Mutating a minibinder against a helix-turn-helix protein

The target was a helix-turn-helix DNA binding domain protein from Bclasvirinae.

Target sequence: MTITAADEPQVRSAPVQPTERCYGLGELIYAHRTYMGISQRAMAARLEFDRRDYQRIENGRNMCPVGFLTKVTELVDLFDATADALVDQARKAGGVTILIDTDPRWEWERNVAGRAAMFALTAEDQPRITLTSKQNPVDIRSPR

Starting binder: MSEEERKDEIAEELKEALKKKYKVTELKPSIFEVEKPSGEKLLIVLVPGYMAVLKKIGDVWKAVEPFEPGGARSYLSNVTVEELVEELSK

Predicted structure:
Amino acid sequence: MTITAADEPQVRSAPVQPTERCYGLGELIYAHRTYMGISQRAMAARLEFDRRDYQRIENGRNMCPVGFLTKVTELVDLFDATADALVDQARKAGGVTILIDTDPRWEWERNVAGRAAMFALTAEDQPRITLTSKQNPVDIRSPR
Amino acid sequence: MSEEERKDEIAEELKEALKKKYKVTELKPSIFEVEKPSGEKLLIVLVPGYMAVLKKIGDVWKAVEPFEPGGARSYLSNVTVEELVEELSK
């Protein structure tokens, strides 16, 4: 009779968030963090969350709080959207240069810039995104 | 009122306040470009409880910090929209 079970689309994950504290989300949260390539410390800081509590949630030792997965997914969505915005800036300006600061406080921003460069490299029009580690190439090369 | 709705209200209030002073282009929800009369540009990203800001100086974009880390990084606490606009205007 019914064909609904075999025809169910794969769109359920976006709207459903846990309504209670729960276990079982640590692996997914880990995947979001490693997708952005940031440390647990940086992740906790960006979520305004205690580092040890974050670690316990990611490792599966503690329940994930209500609303936490939403914050994690928003951070990743903004990561990708910001990278796209930088690619668009490169298109408008005929190229951009982005400073890569190795200070741990900038892990998210640094990796967003890296993602933008990767997107630009694989885009059909390949807009120029140049990543540099120099605050001022002239000043840095002669810091005396 | 929920904390999420207060976040959205602050984000909209900030965007509207910046529009009064600068050219503001909304690129995506929570991501907008500000262009000052000097030609200086900011890319502002409103992350949950945190504001990421990139500033274009000449031909180079760099991450900047509008406030000190901790409470100052959170635009939901310890700062008003007026204070945010003032700091971003520097």

Nothing was measured in a lab: all structures and outcomes were computed predictions.

The first mutant was Tyr50→Phe + Val60→Ala + Tyr75→Gln. The binder's Tyr50 had touched target Arg46 and hydrogen-bonded to target Glu109, its Val60 lay against target Thr97, and its Tyr75 had no steady partner. The mutations presumably made a better binder than the starting design, and this mutant became the baseline. The pose shifted, setting Phe50 against target Lys71, Glu74, Leu75 and Leu78, a partly greasy patch that plausibly suited a ring with no hydroxyl. Gln75 hydrogen-bonded to the backbone of target Leu47, and Ala60 kept the old contact. No single mutation could be credited.

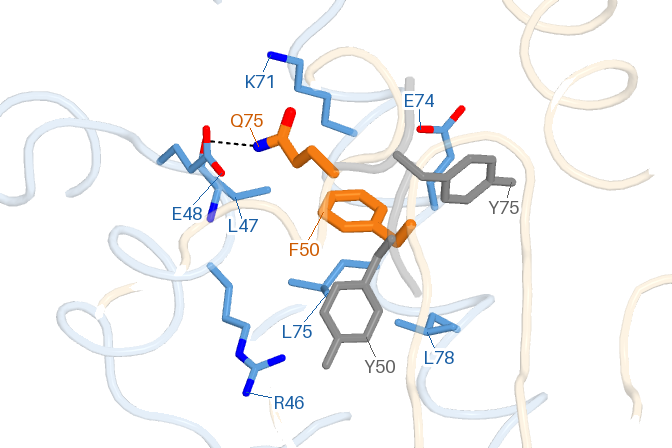
Tyr50→Phe and Tyr75→Gln near target Leu47, Glu48, Glu74 and Leu78, with the old binder laid onto the new pose, old side chains gray, new ones orange and target residues blue. Here and below, any dashes link polar atoms that lie close in one sampled model; only those that persist from model to model count as bonds in the text.

In Glu33→Gln + Ala52→Leu + Ala63→Leu + Arg73→Tyr, the original residues had hydrogen-bonded to target Gln89, touched target Leu78, touched target Glu109 and grazed target Glu48, respectively. Predicted affinity declined steeply. The model could not place the binder with confidence, so there were no new contacts to read. Two leucines in place of alanines may have crowded the interface, though the other mutations could also have been responsible.

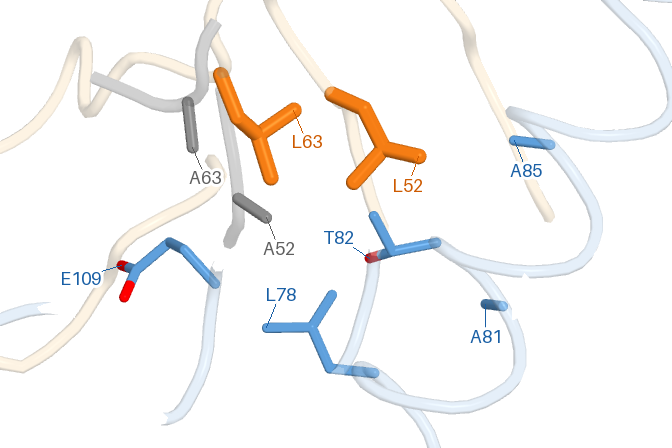
Ala52→Leu and Ala63→Leu near target Leu78, Thr82 and Glu109.

Leu43→Val altered a strand residue that rested on target Ala85. Affinity was expected to fall far below the baseline's, and no reliable pose emerged. Valine is also hydrophobic, but it is shorter and branches closer to the backbone, so it probably could not fill the space between the binder's sheet and the target's helix.

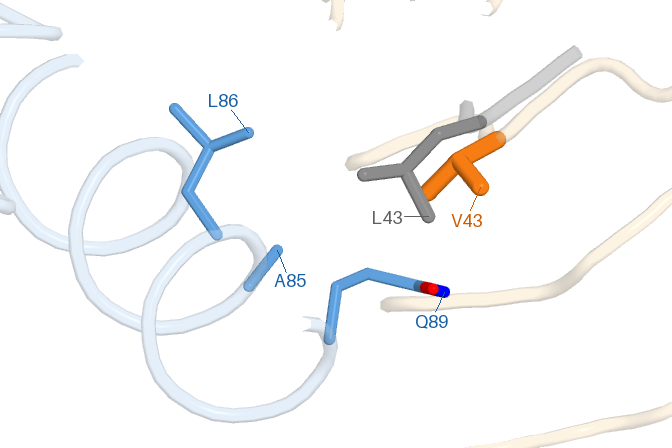
Leu43→Val, laid onto the baseline pose, near target Ala85, Leu86 and Gln89.

Next came Leu27→Phe + Ala60→Ser + Ala63→Asn + Gln75→Leu. The binder's Leu27 had brushed target Gln89 and Lys92, its alanines met target Thr97 and Glu109, and its Gln75 bonded to the backbone of target Leu47. This mutant's affinity was estimated to be much lower than the baseline's, with no dependable pose. A leucine side chain cannot make glutamine's hydrogen bond, which offered one possible cause among several.

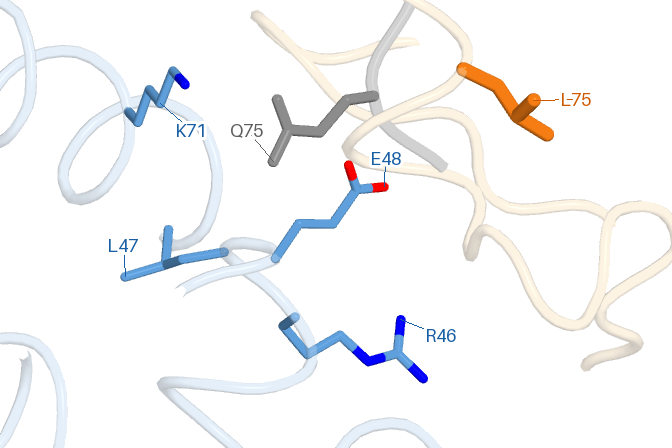
Gln75→Leu, laid onto the baseline pose, near target Leu47, Glu48 and Lys71.

Ala63→Tyr put a large ring where a methyl group had touched target Glu109. The model flagged this mutant as probably looser than the baseline. Yet Tyr63 reached more of the target, adding Thr82, Trp106 and Val112. The contacts alone did not explain the loss, although a rigid ring with a polar tip may have fitted the space awkwardly.

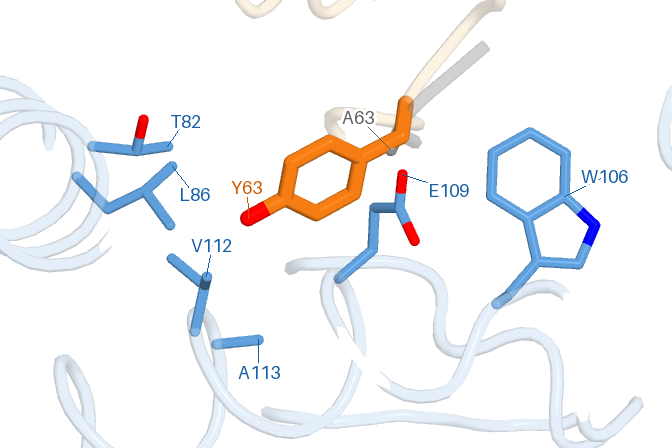
Ala63→Tyr near target Thr82, Trp106, Glu109 and Val112.

Val47→Tyr + Lys62→Trp + Gln75→Tyr + Asn78→Gln enlarged four side chains. The binder's Val47 had sat on target Asp77 and Leu78 and its Lys62 on target Leu99, while its Gln75 and Asn78 hydrogen-bonded to target Leu47 and Glu48. The model expected greatly diminished binding and found no convincing pose. A tyrosine at 47 may have been too bulky to lie against the target's helix, but its effect was not isolated.

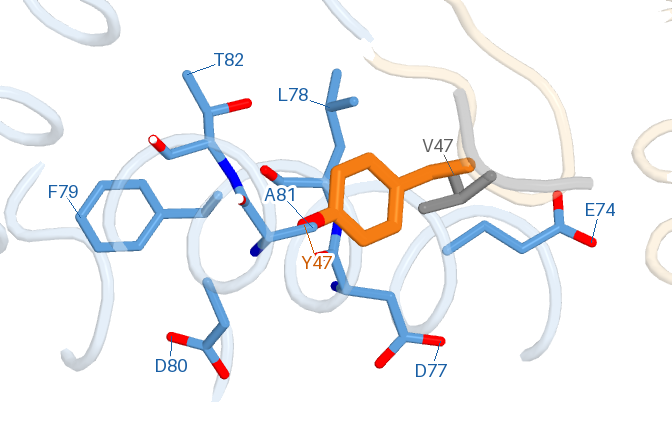
Val47→Tyr, laid onto the baseline pose, near target Asp77, Leu78 and Ala81.

In Leu27→Ile + Phe50→Pro + Ala72→Gly, the binder's Leu27 and Ala72 had made only glancing contacts, whereas its Phe50 lay on target Lys71, Glu74, Leu75 and Leu78. The result was presumably inferior to the baseline as a binder. Pro50 kept only target Glu74 and Leu78, and the binder's Gln75 lost its hold on target Leu47 and Glu48. Ile27 and Gly72 stayed marginal. The likeliest culprit was proline, which covers less surface and lacks the backbone NH used in strand pairing.

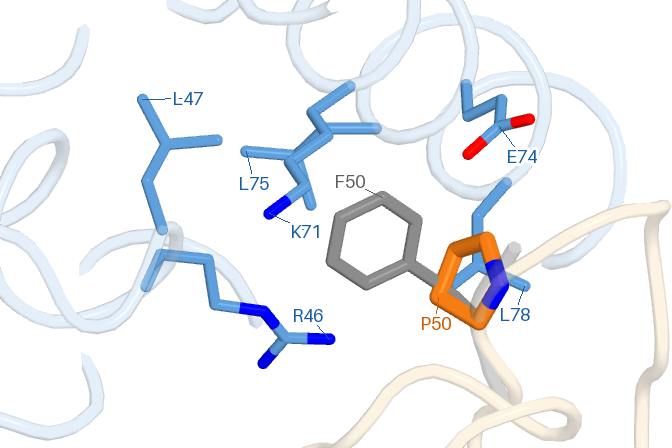
Phe50→Pro near target Lys71, Glu74, Leu75 and Leu78.

Val45→Gln changed a strand residue nestled against target Leu78, Ala81 and Thr82. Computed affinity dropped sharply, and the binder's placement became uncertain. That surface was largely nonpolar, so a longer side chain ending in an amide probably lacked both room and hydrogen-bonding partners.

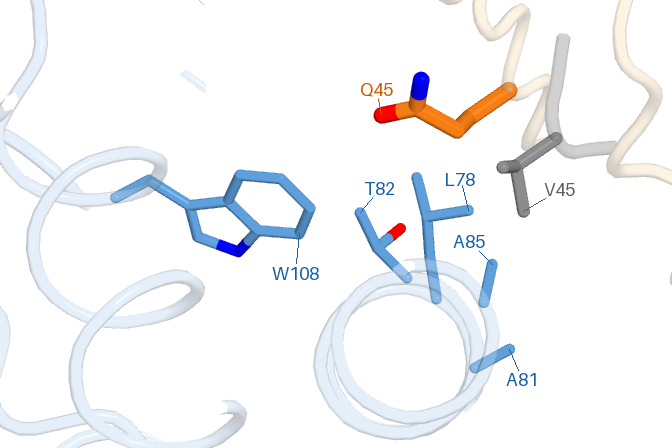
Val45→Gln near target Leu78, Ala81 and Thr82.

Ala63→Ile returned to the alanine beside target Glu109. Affinity was predicted to increase, and the mutation was carried forward. Ile63 added contacts with target Thr82 and Val112. The binder's Leu43, Leu54 and Ile57 also gained contacts with target Gln89, Thr82 and Leu99, respectively, while its Glu33 lost the hydrogen bond to target Gln89. Compact, nonpolar and comfortable in a strand, isoleucine seemed to fill a space that alanine left open and tyrosine fitted poorly.

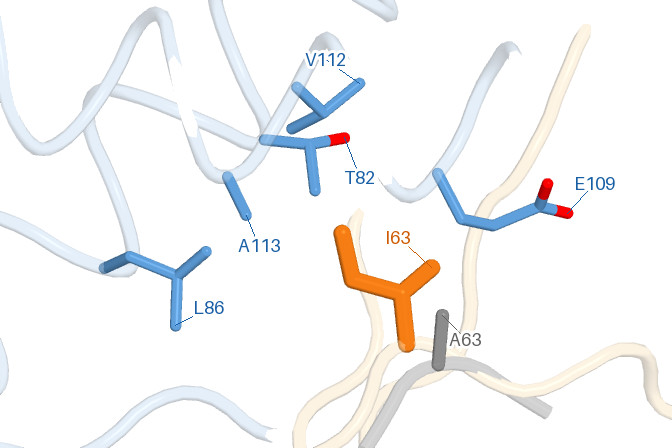
Ala63→Ile near target Thr82, Glu109 and Val112.

Met51→Phe involved a strand residue that only grazed target Leu78. Estimated affinity was higher than the baseline's, so this mutation was kept too. Phe51 made the same faint contact, and the binder's Ile57 and Ala60 came away from target Leu99. The contacts did not account for the gain; the ring may instead have steadied the binder's own fold.

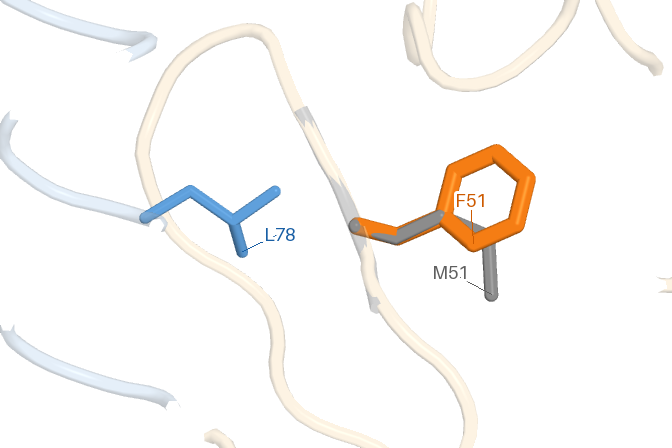
Met51→Phe near target Leu78.

In Glu33→Arg + Val47→Leu + Ile63→Met, the binder's Glu33 had skimmed target Gln89 and Lys92, its Val47 sat on target Asp77 and Leu78, and its Ile63 met target Thr82, Glu109 and Val112. The model rated this mutant as probably far looser than the baseline. Arg33 brought a positive charge near target Lys92. Leu47 and Met63 reached further, to target Ala81 and Trp108, but the binder's Leu43 and Leu54 lost their contacts with target Gln89 and Thr82. Repulsion, longer side chains propping the surfaces apart, or both could have been at work.

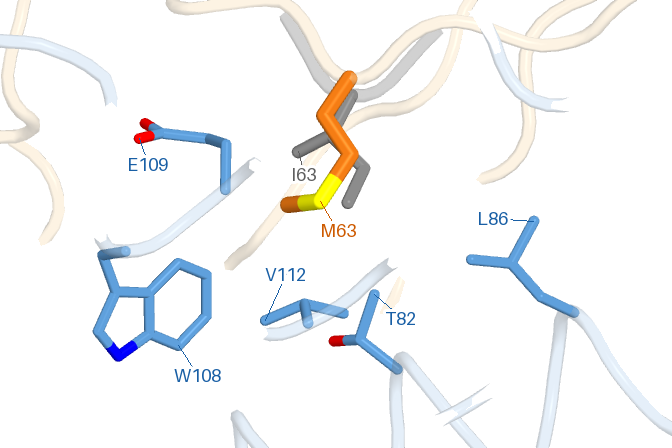
Ile63→Met near target Thr82, Trp108, Glu109 and Val112.

Glu3→Lys + Ile31→Val + Ala72→Pro + Ser77→Glu concerned the rim of the interface. The binder's Glu3 had sat near the like-charged target Glu74, its Ile31 had no steady contact, its Ala72 brushed target Ala45 and Glu48, and its Ser77 brushed target Lys71. The model expected improved binding, and all four mutations entered the baseline. Lys3 formed a salt bridge with target Glu74, and Glu77 formed one with target Lys71. Pro72 settled against target Ala45 and Arg46, while Val31 grazed target Ala85. The binder's Glu68 gained a contact with target Trp106, though its Glu65 lost a salt bridge to target Arg46. Turning repulsion into attraction and stiffening a loop were plausible benefits, but their shares could not be separated.

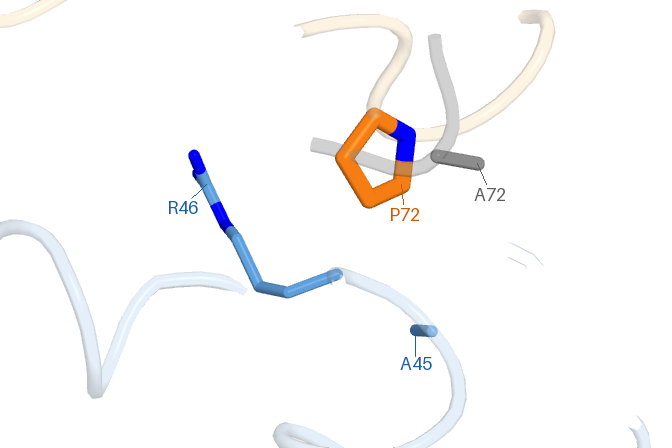
Ala72→Pro near target Ala45 and Arg46.

Gln75→Tyr on its own restored the starting residue where glutamine now hydrogen-bonded to both target Lys71 and the backbone of target Leu47. This presumably left the binder weaker than the baseline. Tyr75 kept the backbone bond and leaned on target Leu47, Glu48 and Lys71, but no longer hydrogen-bonded to that lysine. Nearby, the binder's Asn78 lost its hydrogen bond to target Glu48, and its Pro72 and Glu68 parted from target Ala45 and Trp106. The ring probably disturbed a loop that the slimmer glutamine fitted well.

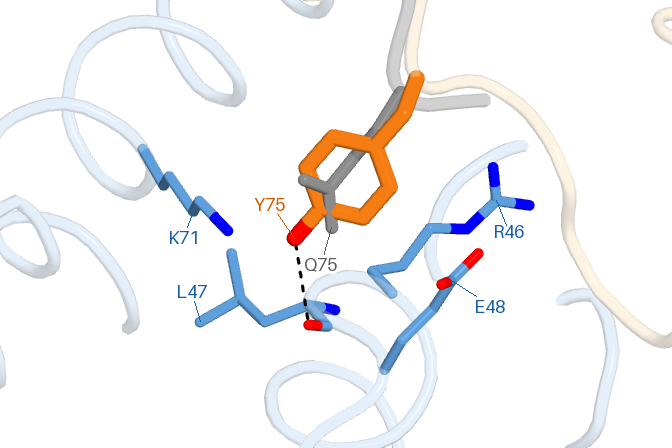
Gln75→Tyr near target Leu47, Glu48 and Lys71.

Glu77→Asn removed the charge that had paired with target Lys71. Predicted affinity held steady, and the baseline was retained. Asn77 had no lasting target contact, and the binder's Lys3 stopped packing against target Glu74 while keeping its salt bridge. The pairing with target Lys71 therefore seemed dispensable, as ion pairs exposed to water often are.

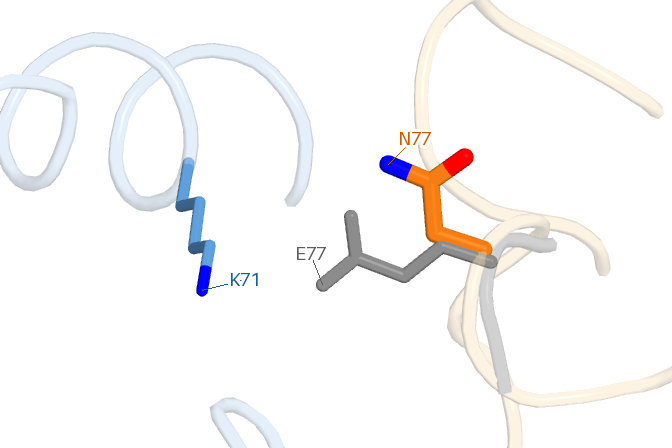
Glu77→Asn near target Lys71.

Glu77→Ile gave the same partner of target Lys71 a hydrophobic side chain. Affinity was predicted to decrease. Ile77 found no steady contact, and the binder's Lys3 let go of target Glu74 entirely, although its Lys7 took up a salt bridge there. Since asparagine had been tolerated, the missing charge was an unlikely explanation. A branched, greasy residue more probably suited this loop poorly.

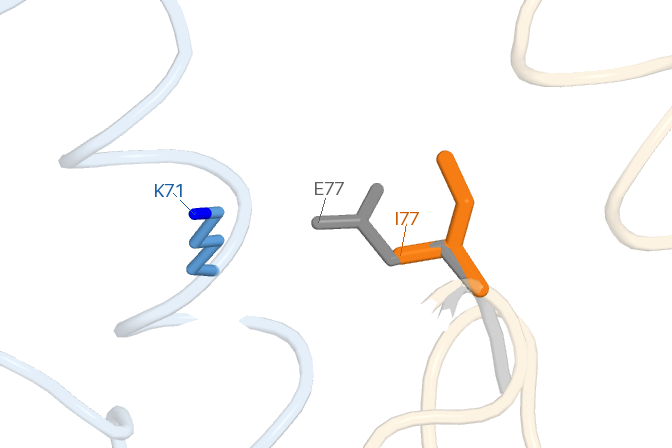
Glu77→Ile near target Lys71.

In Val47→Asp + Ile63→Ala + Gln75→Pro + Glu77→Gly, the original residues had touched target Asp77 and Leu78, packed against target Thr82, Glu109 and Val112, hydrogen-bonded to target Leu47 and Lys71, and paired with target Lys71, respectively. Estimated affinity was far lower than the baseline's. The binder's new Asp47 faced the like charge of target Asp77, Ala63 retained only target Glu109, Pro75 made neither hydrogen bond, and Gly77 had no steady partner. The binder's Lys3 also switched from target Glu74 to Asp77. Several losses probably added up.

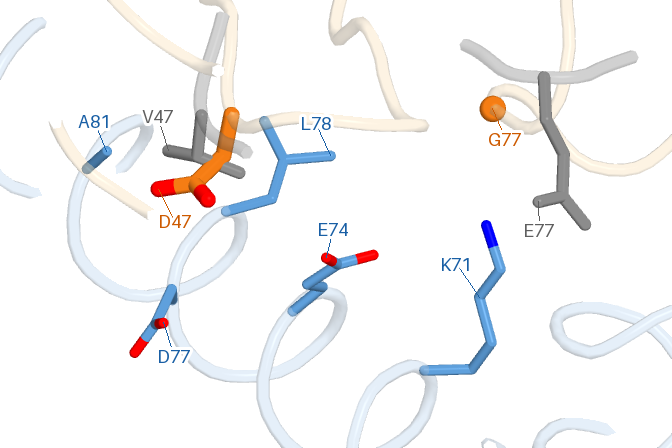
Val47→Asp and Glu77→Gly near target Lys71, Asp77 and Leu78.

The best design overall thus carried Glu3→Lys + Ile31→Val + Tyr50→Phe + Met51→Phe + Val60→Ala + Ala63→Ile + Ala72→Pro + Tyr75→Gln + Ser77→Glu. It had a confidently modelled interface and was predicted to bind far better than the starting design.

Final binder: MSKEERKDEIAEELKEALKKKYKVTELKPSVFEVEKPSGEKLLIVLVPGFFAVLKKIGDAWKIVEPFEPGGPRSQLENVTVEELVEELSK

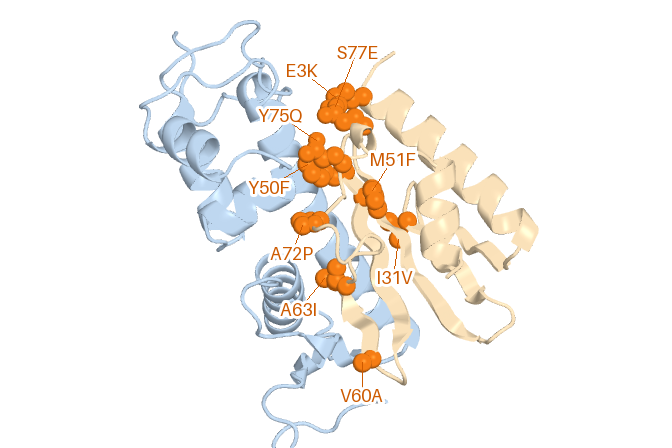
The whole final complex, with the target pale blue, the binder pale orange and side chains that differ from the start as orange spheres.

The predictions favored a binder sheet that laid closely fitted nonpolar side chains along the target's helical face. The binder's Leu43, Val45, Val47, Phe50, Ala52 and Leu54 covered the stretch from target Lys71 to Gln89, and its Ile63 met target Thr82, Glu109 and Val112. Single mutations supported leucine at 43, valine at 45, isoleucine at 63 and, for unclear reasons, phenylalanine at 51. The binder's Trp61, never mutated, made backbone hydrogen bonds with target Thr97 and Leu99.

At the rim, the predictions favored glutamine at binder position 75 and a polar residue, not necessarily charged, at 77. Lys3 opposite target Glu74 and Pro72 against target Ala45 and Arg46 were favored only as part of a group. They disfavored shortening the binder's Leu43, putting an amide at 45, tyrosine at 63 or 75, and isoleucine at 77. Less certainly, they argued against proline at 50 and against like charges facing target Asp77 or Lys92.